Engineer: The target is a DNA glycosylase from Eubacteriales: MEETVRSIHPYEPYIPEGATKLIIGTMPPFRFCTSGGRALHDNDVDFYYGSRDNSFWKLLSEVTDTPLAFTNTVEAVNQRKQLLQELHIGITDIVGSCIHRNGKSDDASLISIEPKPLDQLLLEYPNIEELIYTSRAEVKKLIHRFFADKGPHPRRKDNTWEESVWINGRPYGVTRLYSPSPIALWSVSADARLEQYRRVFITGSI

The starting binder is a nanobody, numbered sequentially: DVQLQESGGGLVQAGGSLRLSCAASGSTISDYTTGWWRQAPGKEREFVARIRRDGSIYLADSVKGRFTISIDSAENTLALQMNRLKPEDTAVYYCFASYVFRYWGQGTQVTVSS

Predicted structure:
């Protein structure tokens, strides 16, 4: 018989004033949560995608030509926040808390999800126009479960977005990144992944 | 967990002023993004104002220039100063504090008569 442990997300959303894009993931690794003992390694960064095994910040550092420290320090966190400010990009995750049954998660790692209030957050940061999901399917499923408007919606005026979602009666462009986790790197070439990050985070004017 | 309690609501004539307070207990209010939403009868809730942990303020267009939001760190309170009130401002006003989750007060009624 095992105990059920509720994991609470360790971070508030970080959204620079005037942000036009919002990065949305699901949840940091268990060790980053209080339930996982806050067992960060020296090469972890105490922030979104801060695991030493995650490629998000390495990819973003490369495409922005911006050196980042990969150390468990306040300075490393502040570098990432400053880069997001310069890019006009916010970052959050959709899961506020969830339960791990028997200390292990099958398909049910997302059981009893209590989401962060993304719908209210978007009304408070009206310049956000685009949502960047850090997965191909998982964030999309949760957005549609908890936040996406139902029913028919007007099409947006231009057709520059590959995908969109309607929240609070308003359309948002959607880009779904290849996951920055180590396992996902096997599914796409390094060049294709860098091109996606460049297109999403750097090239917006053509 | 933070607990929030609003006060300062009431009846006021159009053109008048009211000051709402939101007292926080269990946590320091300046550790949160805090603000106000309101709900008029039969209408959906409406964002009013927020102040972030770094002090940056955002006000809804409908109240800009009339409402001011502030934190008193010594009293651990959030305030909403409402000037030049209109009948359209009639609503229950809820304060909130937000970090990972959002915490709400029970609300205070503001009624603006003509």
């Amino acid at each position: 018989m095992e105990e059920t442990v509720r994991s609470i997300h360790p971070y508030e959303p970080y959204i620079p004033e005037g942000a036009t894009k919002l990065i949305i993931g699901t949840m940091p690794p268990f060790r980053f949560c209080t339930s996982g003992g806050r067992a960060l390694h020296d090469n972890d960064v105490d922030f979104y995608y801060g695991s030493r095994d995650n490629s998000f910040w390495k990819l973003l550092s490369e495409v922005t030509d911006t050196p980042l420290a990969f150390t468990n320090t306040v300075e490393a966190v502040n570098q990432r926040k400053q880069l997001l400010q310069e890019l006009h990009i916010g970052i959050t995750d959709i899961v506020g808390s969830c339960i791990h049954r028997n200390g292990k998660s099958d398909d049910a790692s997302l059981i009893s999800i209590e989401p962060k209030p993304l719908d209210q957050l978007l009304l408070e940061y009206p310049n956000i126009e685009e949502l960047i999901y850090t997965s191909r399917a998982e964030v999309k499923k949760l957005i549609h479960r908890f936040f996406a408007d139902k029913g028919p919606h007007p099409r947006r005026k231009d057709n520059t977005w590959e995908e969109s979602v309607w929240i609070n009666g308003r359309p948002y462009g959607v880009t779904r990144l290849y996951s920055p986790s180590p396992i996902a790197l096997w599914s796409v070439s390094a060049d294709a992944r860098l091109e996606q990050y460049r297109r999403v985070f750097i090239t917006g004017s053509i | 967990d933070v607990q929030l309690q609003e006060s300062g609501g009431g009846l006021v004539q159009a053109g008048g002023s009211l000051r709402l307070s939101c007292a926080a207990s269990g946590s320091t209010i300046s550790d949160y993004t805090t603000g106000w939403w309101r709900q008029a009868p039969g209408k959906e809730r409406e964002f009013v104002a927020r102040i972030r942990r770094d002090g940056s303020i955002y006000l809804a267009d409908s109240v800009k220039g009339r409402f001011t939001i502030s934190i008193d760190s010594a009293e651990n309170t959030l305030a909403l100063q409402m000037n030049r009130l209109k009948p359209e401002d009639t609503a229950v006003y809820y304060c909130f504090a937000s970090y990972v989750f959002r915490y709400w007060g029970q609300g205070t009624q503001v009624t603006v008569s003509s």

How does it sit?

Analyst: Its CDR2 meets the target's Glu12, Ile15, Glu17 and Tyr125. CDR3 reaches target loops around His9, Gly96 and Lys116, and joins framework Trp37 and Phe47 against the helix bearing Gln120 and Glu124. All structures and binding effects here come from scoring modelled interfaces, not from measurement.

Engineer: The binder's CDR2 Arg50 forms a salt bridge with target Glu17 and rests against Tyr125. Is Arg50Ile stronger, weaker or unchanged?

Analyst: Predicted to be far weaker, with no reliable pose. Isoleucine lacks the charge and reach that probably suit this acidic patch.

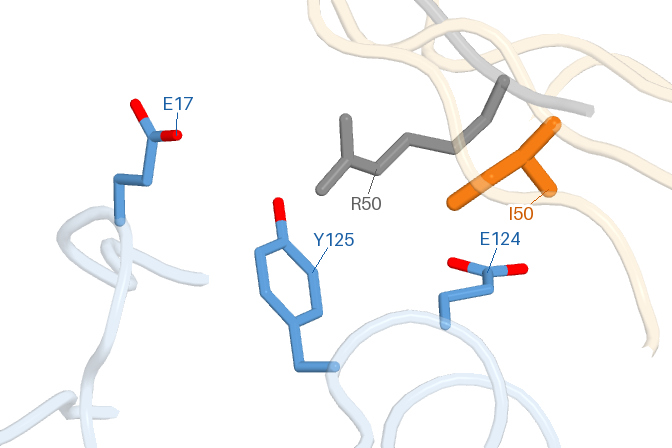
Arg50Ile near Glu17, Glu124 and Tyr125, with the old side chain gray, the new orange and target residues blue. Dashes in these pictures mark polar contacts in a single prediction; a bond that most other predictions lack is treated as absent in the text.

Engineer: Characterise Arg52Lys. This CDR2 arginine hydrogen-bonds to the target's Ile15 backbone, pairs with Glu17 and contacts Tyr125.

Analyst: Greatly improved predicted binding, making it the current lead. Lysine keeps those partners, while binder Val100 loses target Tyr11. Its smaller charged tip may fit better, but the contacts don't explain the gain.

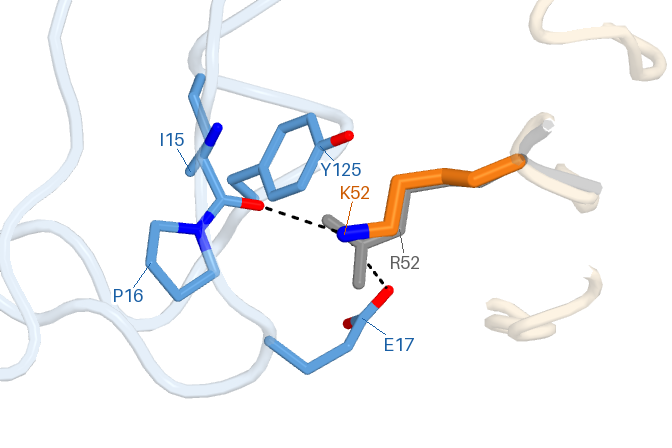
Arg52Lys beside target Ile15, Glu17 and Tyr125.

Engineer: In CDR2, Ser56 grazes target Glu17 and Ile57 has no steady partner. Ser56Thr + Ile57Thr: keep or toss?

Analyst: Keep both; modelled binding improves. Thr56 settles against Glu17, perhaps through its extra methyl, while Thr57 stays free. Their contributions can't be separated.

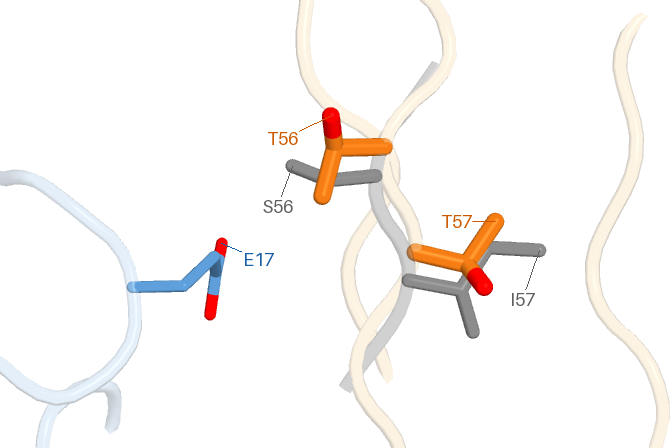
Ser56Thr + Ile57Thr with target Glu17.

Engineer: In CDR3, Phe96 brushes target Glu124 and Tyr99 lies against Glu12. Stronger, weaker or unchanged for Phe96Asn + Tyr99Phe?

Analyst: About unchanged in prediction, so the lead stands. Phe99 adds target Tyr11 and Asn96 loses touch. Hydrogen bonds gained and lost elsewhere may cancel.

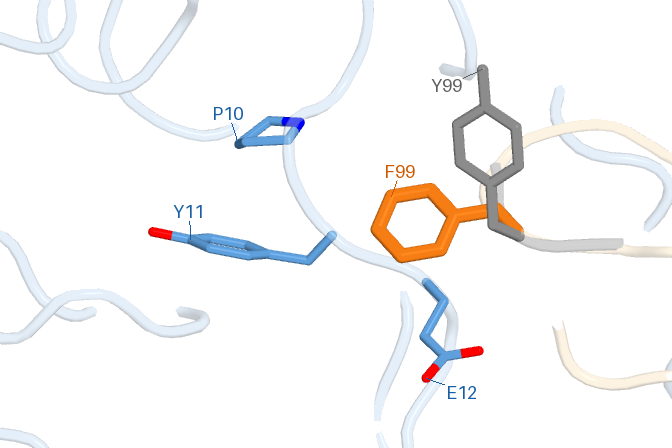
Tyr99Phe beside target Pro10, Tyr11 and Glu12.

Engineer: How would you describe Ile29Leu + Tyr99Phe? CDR1's Ile29 has no steady contact, and Tyr99 still meets target Glu12.

Analyst: Essentially unchanged computed binding; neither is retained. Leu29 stays free and Phe99 again adds Tyr11, apparently to little effect.

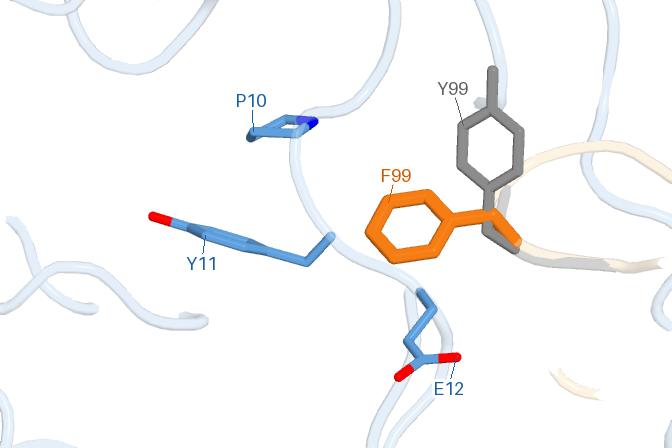
Tyr99Phe with target Tyr11 and Glu12.

Engineer: Keep or toss Ser30Asn + Phe96Ser + Tyr99Phe? CDR1's Ser30 has no steady partner, Phe96 skims target Glu124, and Tyr99 contacts Glu12.

Analyst: Keep all three; predicted binding improves. Phe99 meets Tyr11 and Glu12, while Asn30 and Ser96 make no lasting contact. Binder Arg50 gains a hydrogen bond to Tyr125, but that also happens with Phe96Asn + Tyr99Phe, so the cause is unclear.

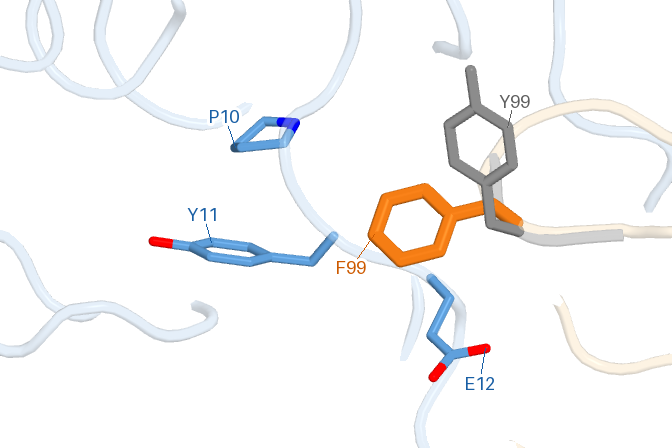
Tyr99Phe near target Pro10, Tyr11 and Glu12.

Engineer: Arg50 now bonds to target Glu17, Tyr125 and the Glu124 backbone; Phe99 touches Tyr11 and Glu12. Where does Arg50Met + Phe99Leu fall against the current lead?

Analyst: Far weaker in prediction, without a dependable pose. Methionine can't supply arginine's charge or hydrogen bonds, a likely cause, though leucine may contribute.

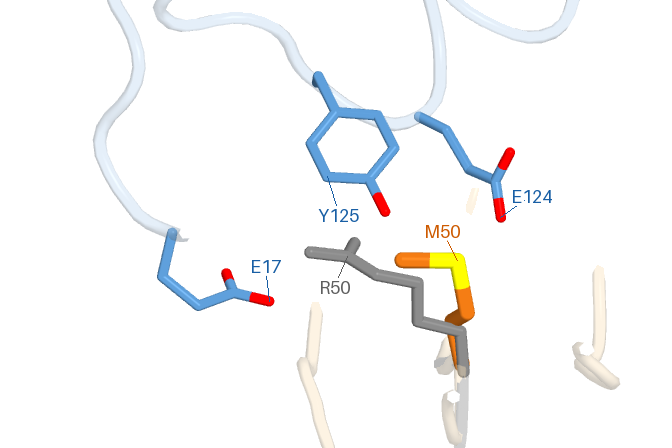
Arg50Met overlaid on the earlier pose, with target Glu17, Glu124 and Tyr125.

Engineer: Characterise Tyr58Leu + Phe99Tyr + Val100Phe. CDR2's Tyr58 leans on target Glu17, Phe99 on Tyr11 and Glu12, and CDR3's Val100 on Ile8, His9, Gly96 and Lys116.

Analyst: Severely impaired predicted binding, and the placement is uncertain. A ring may crowd valine's niche, but no single substitution can be blamed.

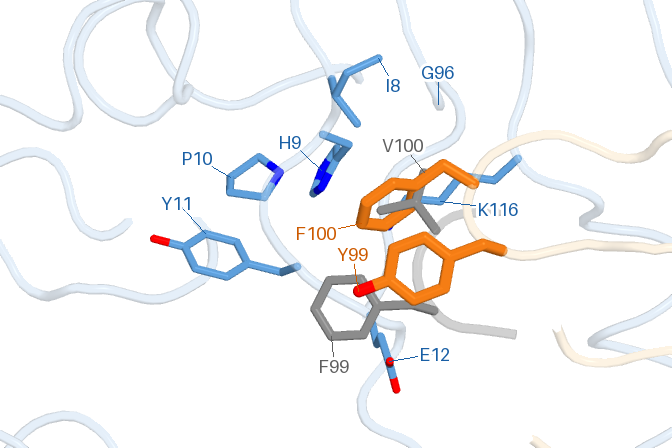
Val100Phe + Phe99Tyr among target Ile8, His9, Tyr11, Glu12, Gly96 and Lys116.

Engineer: Lys52 holds target Ile15, Glu17 and Tyr125. CDR2's Arg53 pairs with Glu12, and CDR3's Arg102 bonds to Gln120 and Glu124. Keep or toss Lys52Arg + Arg53His + Arg102Phe?

Analyst: Toss; modelled binding worsens sharply. Arg52 adds a hydrogen bond to Tyr125, His53 only hydrogen-bonds to Glu12, and Phe102 lies against Pro117, Gln120 and Glu124. Losing salt bridges and undoing the favorable lysine probably both matter.

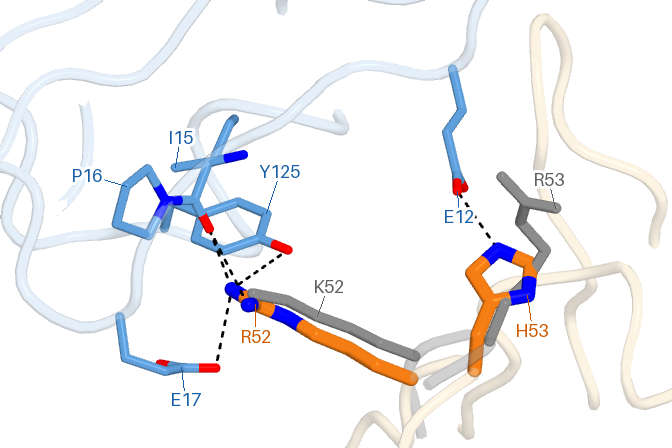
Lys52Arg + Arg53His with target Glu12, Ile15, Glu17 and Tyr125.

Engineer: Tyr58Arg + Phe99Leu replaces the rings against target Glu17 and against Tyr11 and Glu12. Stronger, weaker or neither?

Analyst: Much weaker, as predicted binding goes. Arg58 meets Pro126 and bonds to the Glu124 backbone, which Arg50 gives up for a salt bridge with that residue. Leu99 only skims Glu12 and Pro13. Added charge seemingly can't replace the aromatic packing.

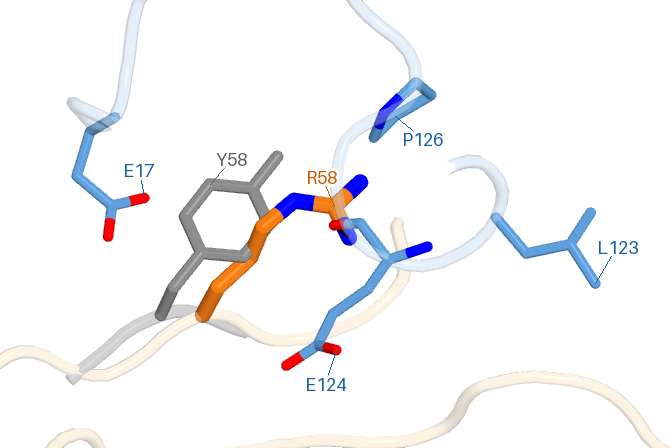
Tyr58Arg with target Glu17, Leu123, Glu124 and Pro126.

Engineer: What about Arg102Gln? The arginine hydrogen-bonds to target Gln120 and forms a salt bridge with Glu124.

Analyst: Strongly impaired computed binding. Gln102 just brushes Pro117 and Gln120, and binder Lys52 slips off Tyr125. Polarity alone seems insufficient at this helix, without length and charge.

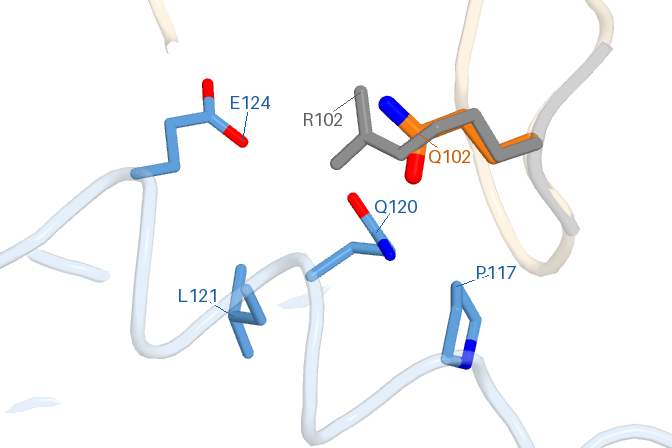
Arg102Gln beside target Pro117, Gln120 and Glu124.

Engineer: Arg50 links target Glu17, Glu124 and Tyr125, and Phe99 covers Tyr11 and Glu12. Is Arg50Trp + Phe99Val worth keeping?

Analyst: No; predicted binding drops steeply and the pose shifts. Trp50 meets Gln120, Leu123 and Glu124, while Val99 hardly reaches Glu12. Binder Trp37 and Phe47 lose contacts on that helix, perhaps displaced by the bulky ring.

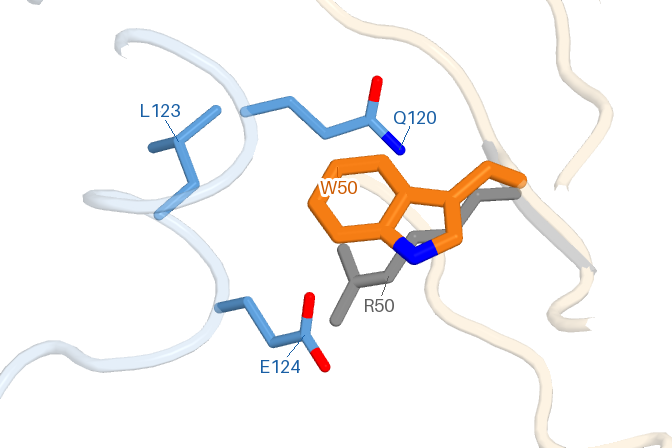
Arg50Trp near target Gln120, Leu123 and Glu124, with the old binder overlaid on the new pose.

Engineer: Arg53 makes a salt bridge to target Glu12. Is Arg53Lys stronger, weaker or unchanged?

Analyst: Predicted to be about the same, so Arg53 stays. Lysine preserves the bridge, suggesting that either positive side chain serves.

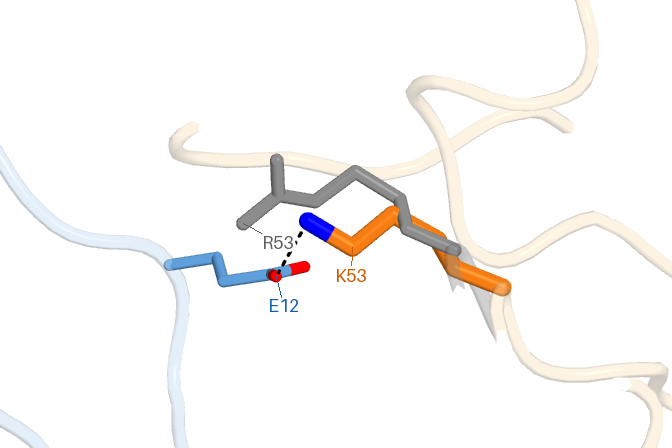
Arg53Lys with target Glu12.

Engineer: Characterise Tyr58Leu alone, replacing the ring against target Glu17.

Analyst: Greatly impaired modelled binding. Leu58 merely grazes Glu124, and binder Arg50 loses its hydrogen bonds to Tyr125 and the Glu124 backbone. The tyrosine may help position that arginine.

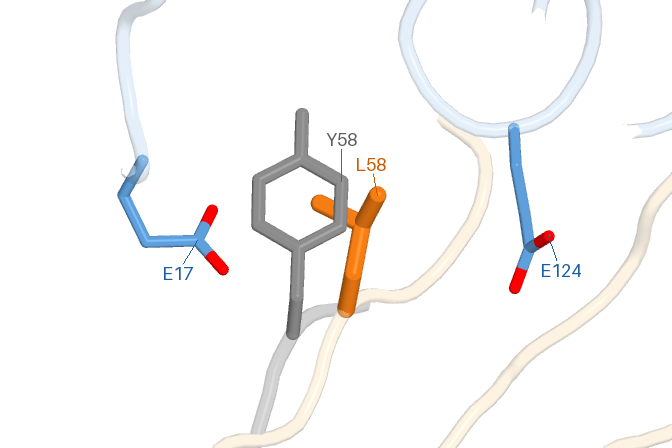
Tyr58Leu with target Glu17 and Glu124.

Engineer: Keep or toss Arg50Ser, at the residue joining target Glu17, Glu124 and Tyr125?

Analyst: Toss; predicted binding worsens, though less drastically than with the other candidates altering Arg50. Serine hydrogen-bonds to Glu124, perhaps softening the loss, but Glu17 loses its salt bridges to both this position and binder Lys52.

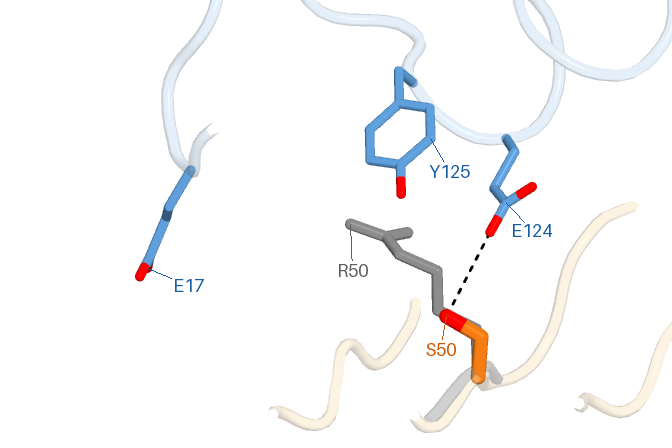
Arg50Ser near target Glu17, Glu124 and Tyr125.

Engineer: Lys52 engages target Ile15, Glu17 and Tyr125, Tyr58 touches Glu17, and CDR3's Phe101 rests on Gly96, Ser97 and Glu114. Which way does Lys52Trp + Tyr58Ala + Phe101Asn go?

Analyst: Far weaker by prediction, with no trustworthy arrangement. Removing a charge and both packing rings could each contribute.

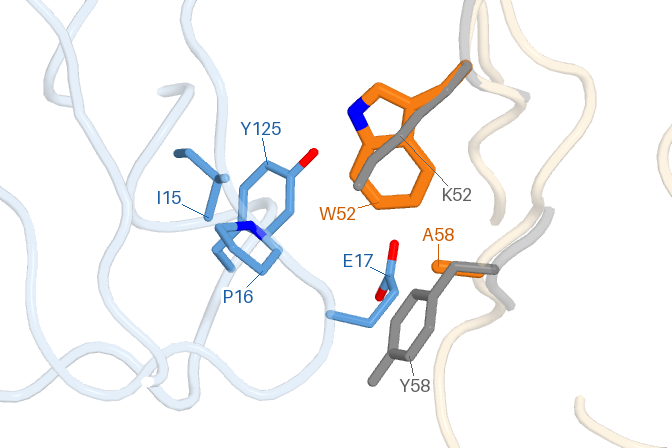
Lys52Trp + Tyr58Ala overlaid on the earlier pose, with target Ile15, Glu17 and Tyr125.

Engineer: And Phe99Asn + Val100Tyr? Phe99 contacts target Tyr11 and Glu12; Val100 nestles among Ile8, His9, Gly96 and Lys116.

Analyst: Heavily impaired predicted binding, and no pose emerges clearly. Asparagine offers less packing surface and tyrosine may be too large, but their effects aren't separated.

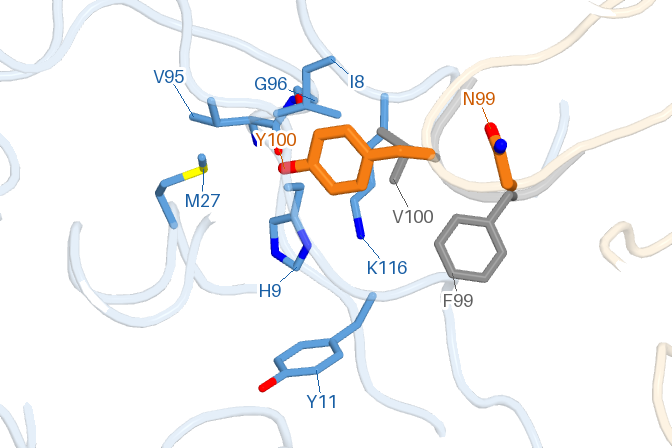
Phe99Asn + Val100Tyr overlaid on the earlier pose, with target Ile8, His9, Tyr11, Gly96 and Lys116.

Engineer: Which design is best overall?

Analyst: The one carrying Ser30Asn + Arg52Lys + Ser56Thr + Ile57Thr + Phe96Ser + Tyr99Phe, predicted to bind far better than the start, with a confidently modelled interface: DVQLQESGGGLVQAGGSLRLSCAASGSTINDYTTGWWRQAPGKEREFVARIKRDGTTYLADSVKGRFTISIDSAENTLALQMNRLKPEDTAVYYCSASFVFRYWGQGTQVTVSS

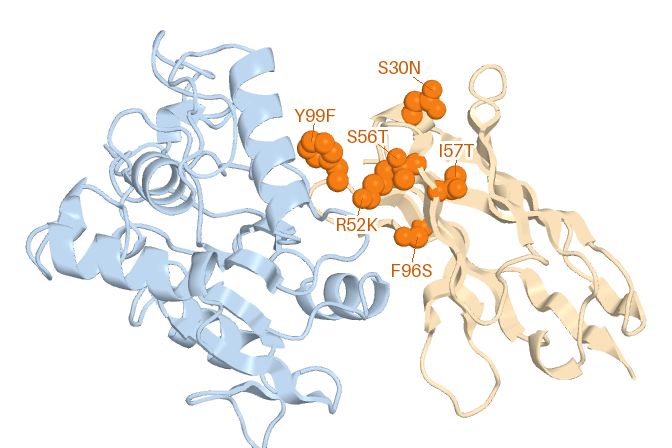
The final complex, target pale blue and binder pale orange, with side chains differing from the start as orange spheres.

Engineer: So what does this target want?

Analyst: The predictions favor long, positive side chains facing its glutamates: Arg50 and Lys52 at Glu17, arginine or lysine at binder position 53 for Glu12, and Arg102 at Glu124. They also favor Tyr58 against Glu17, and framework Trp37 and Phe47, never substituted here, lie along the helix.

In CDR3, they point to an aromatic residue at 99, compact Val100 and Phe101, though those positions change only in combinations. The substitutions to avoid remove the positive charges, replace Tyr58, shrink position 99 below a ring or enlarge position 100.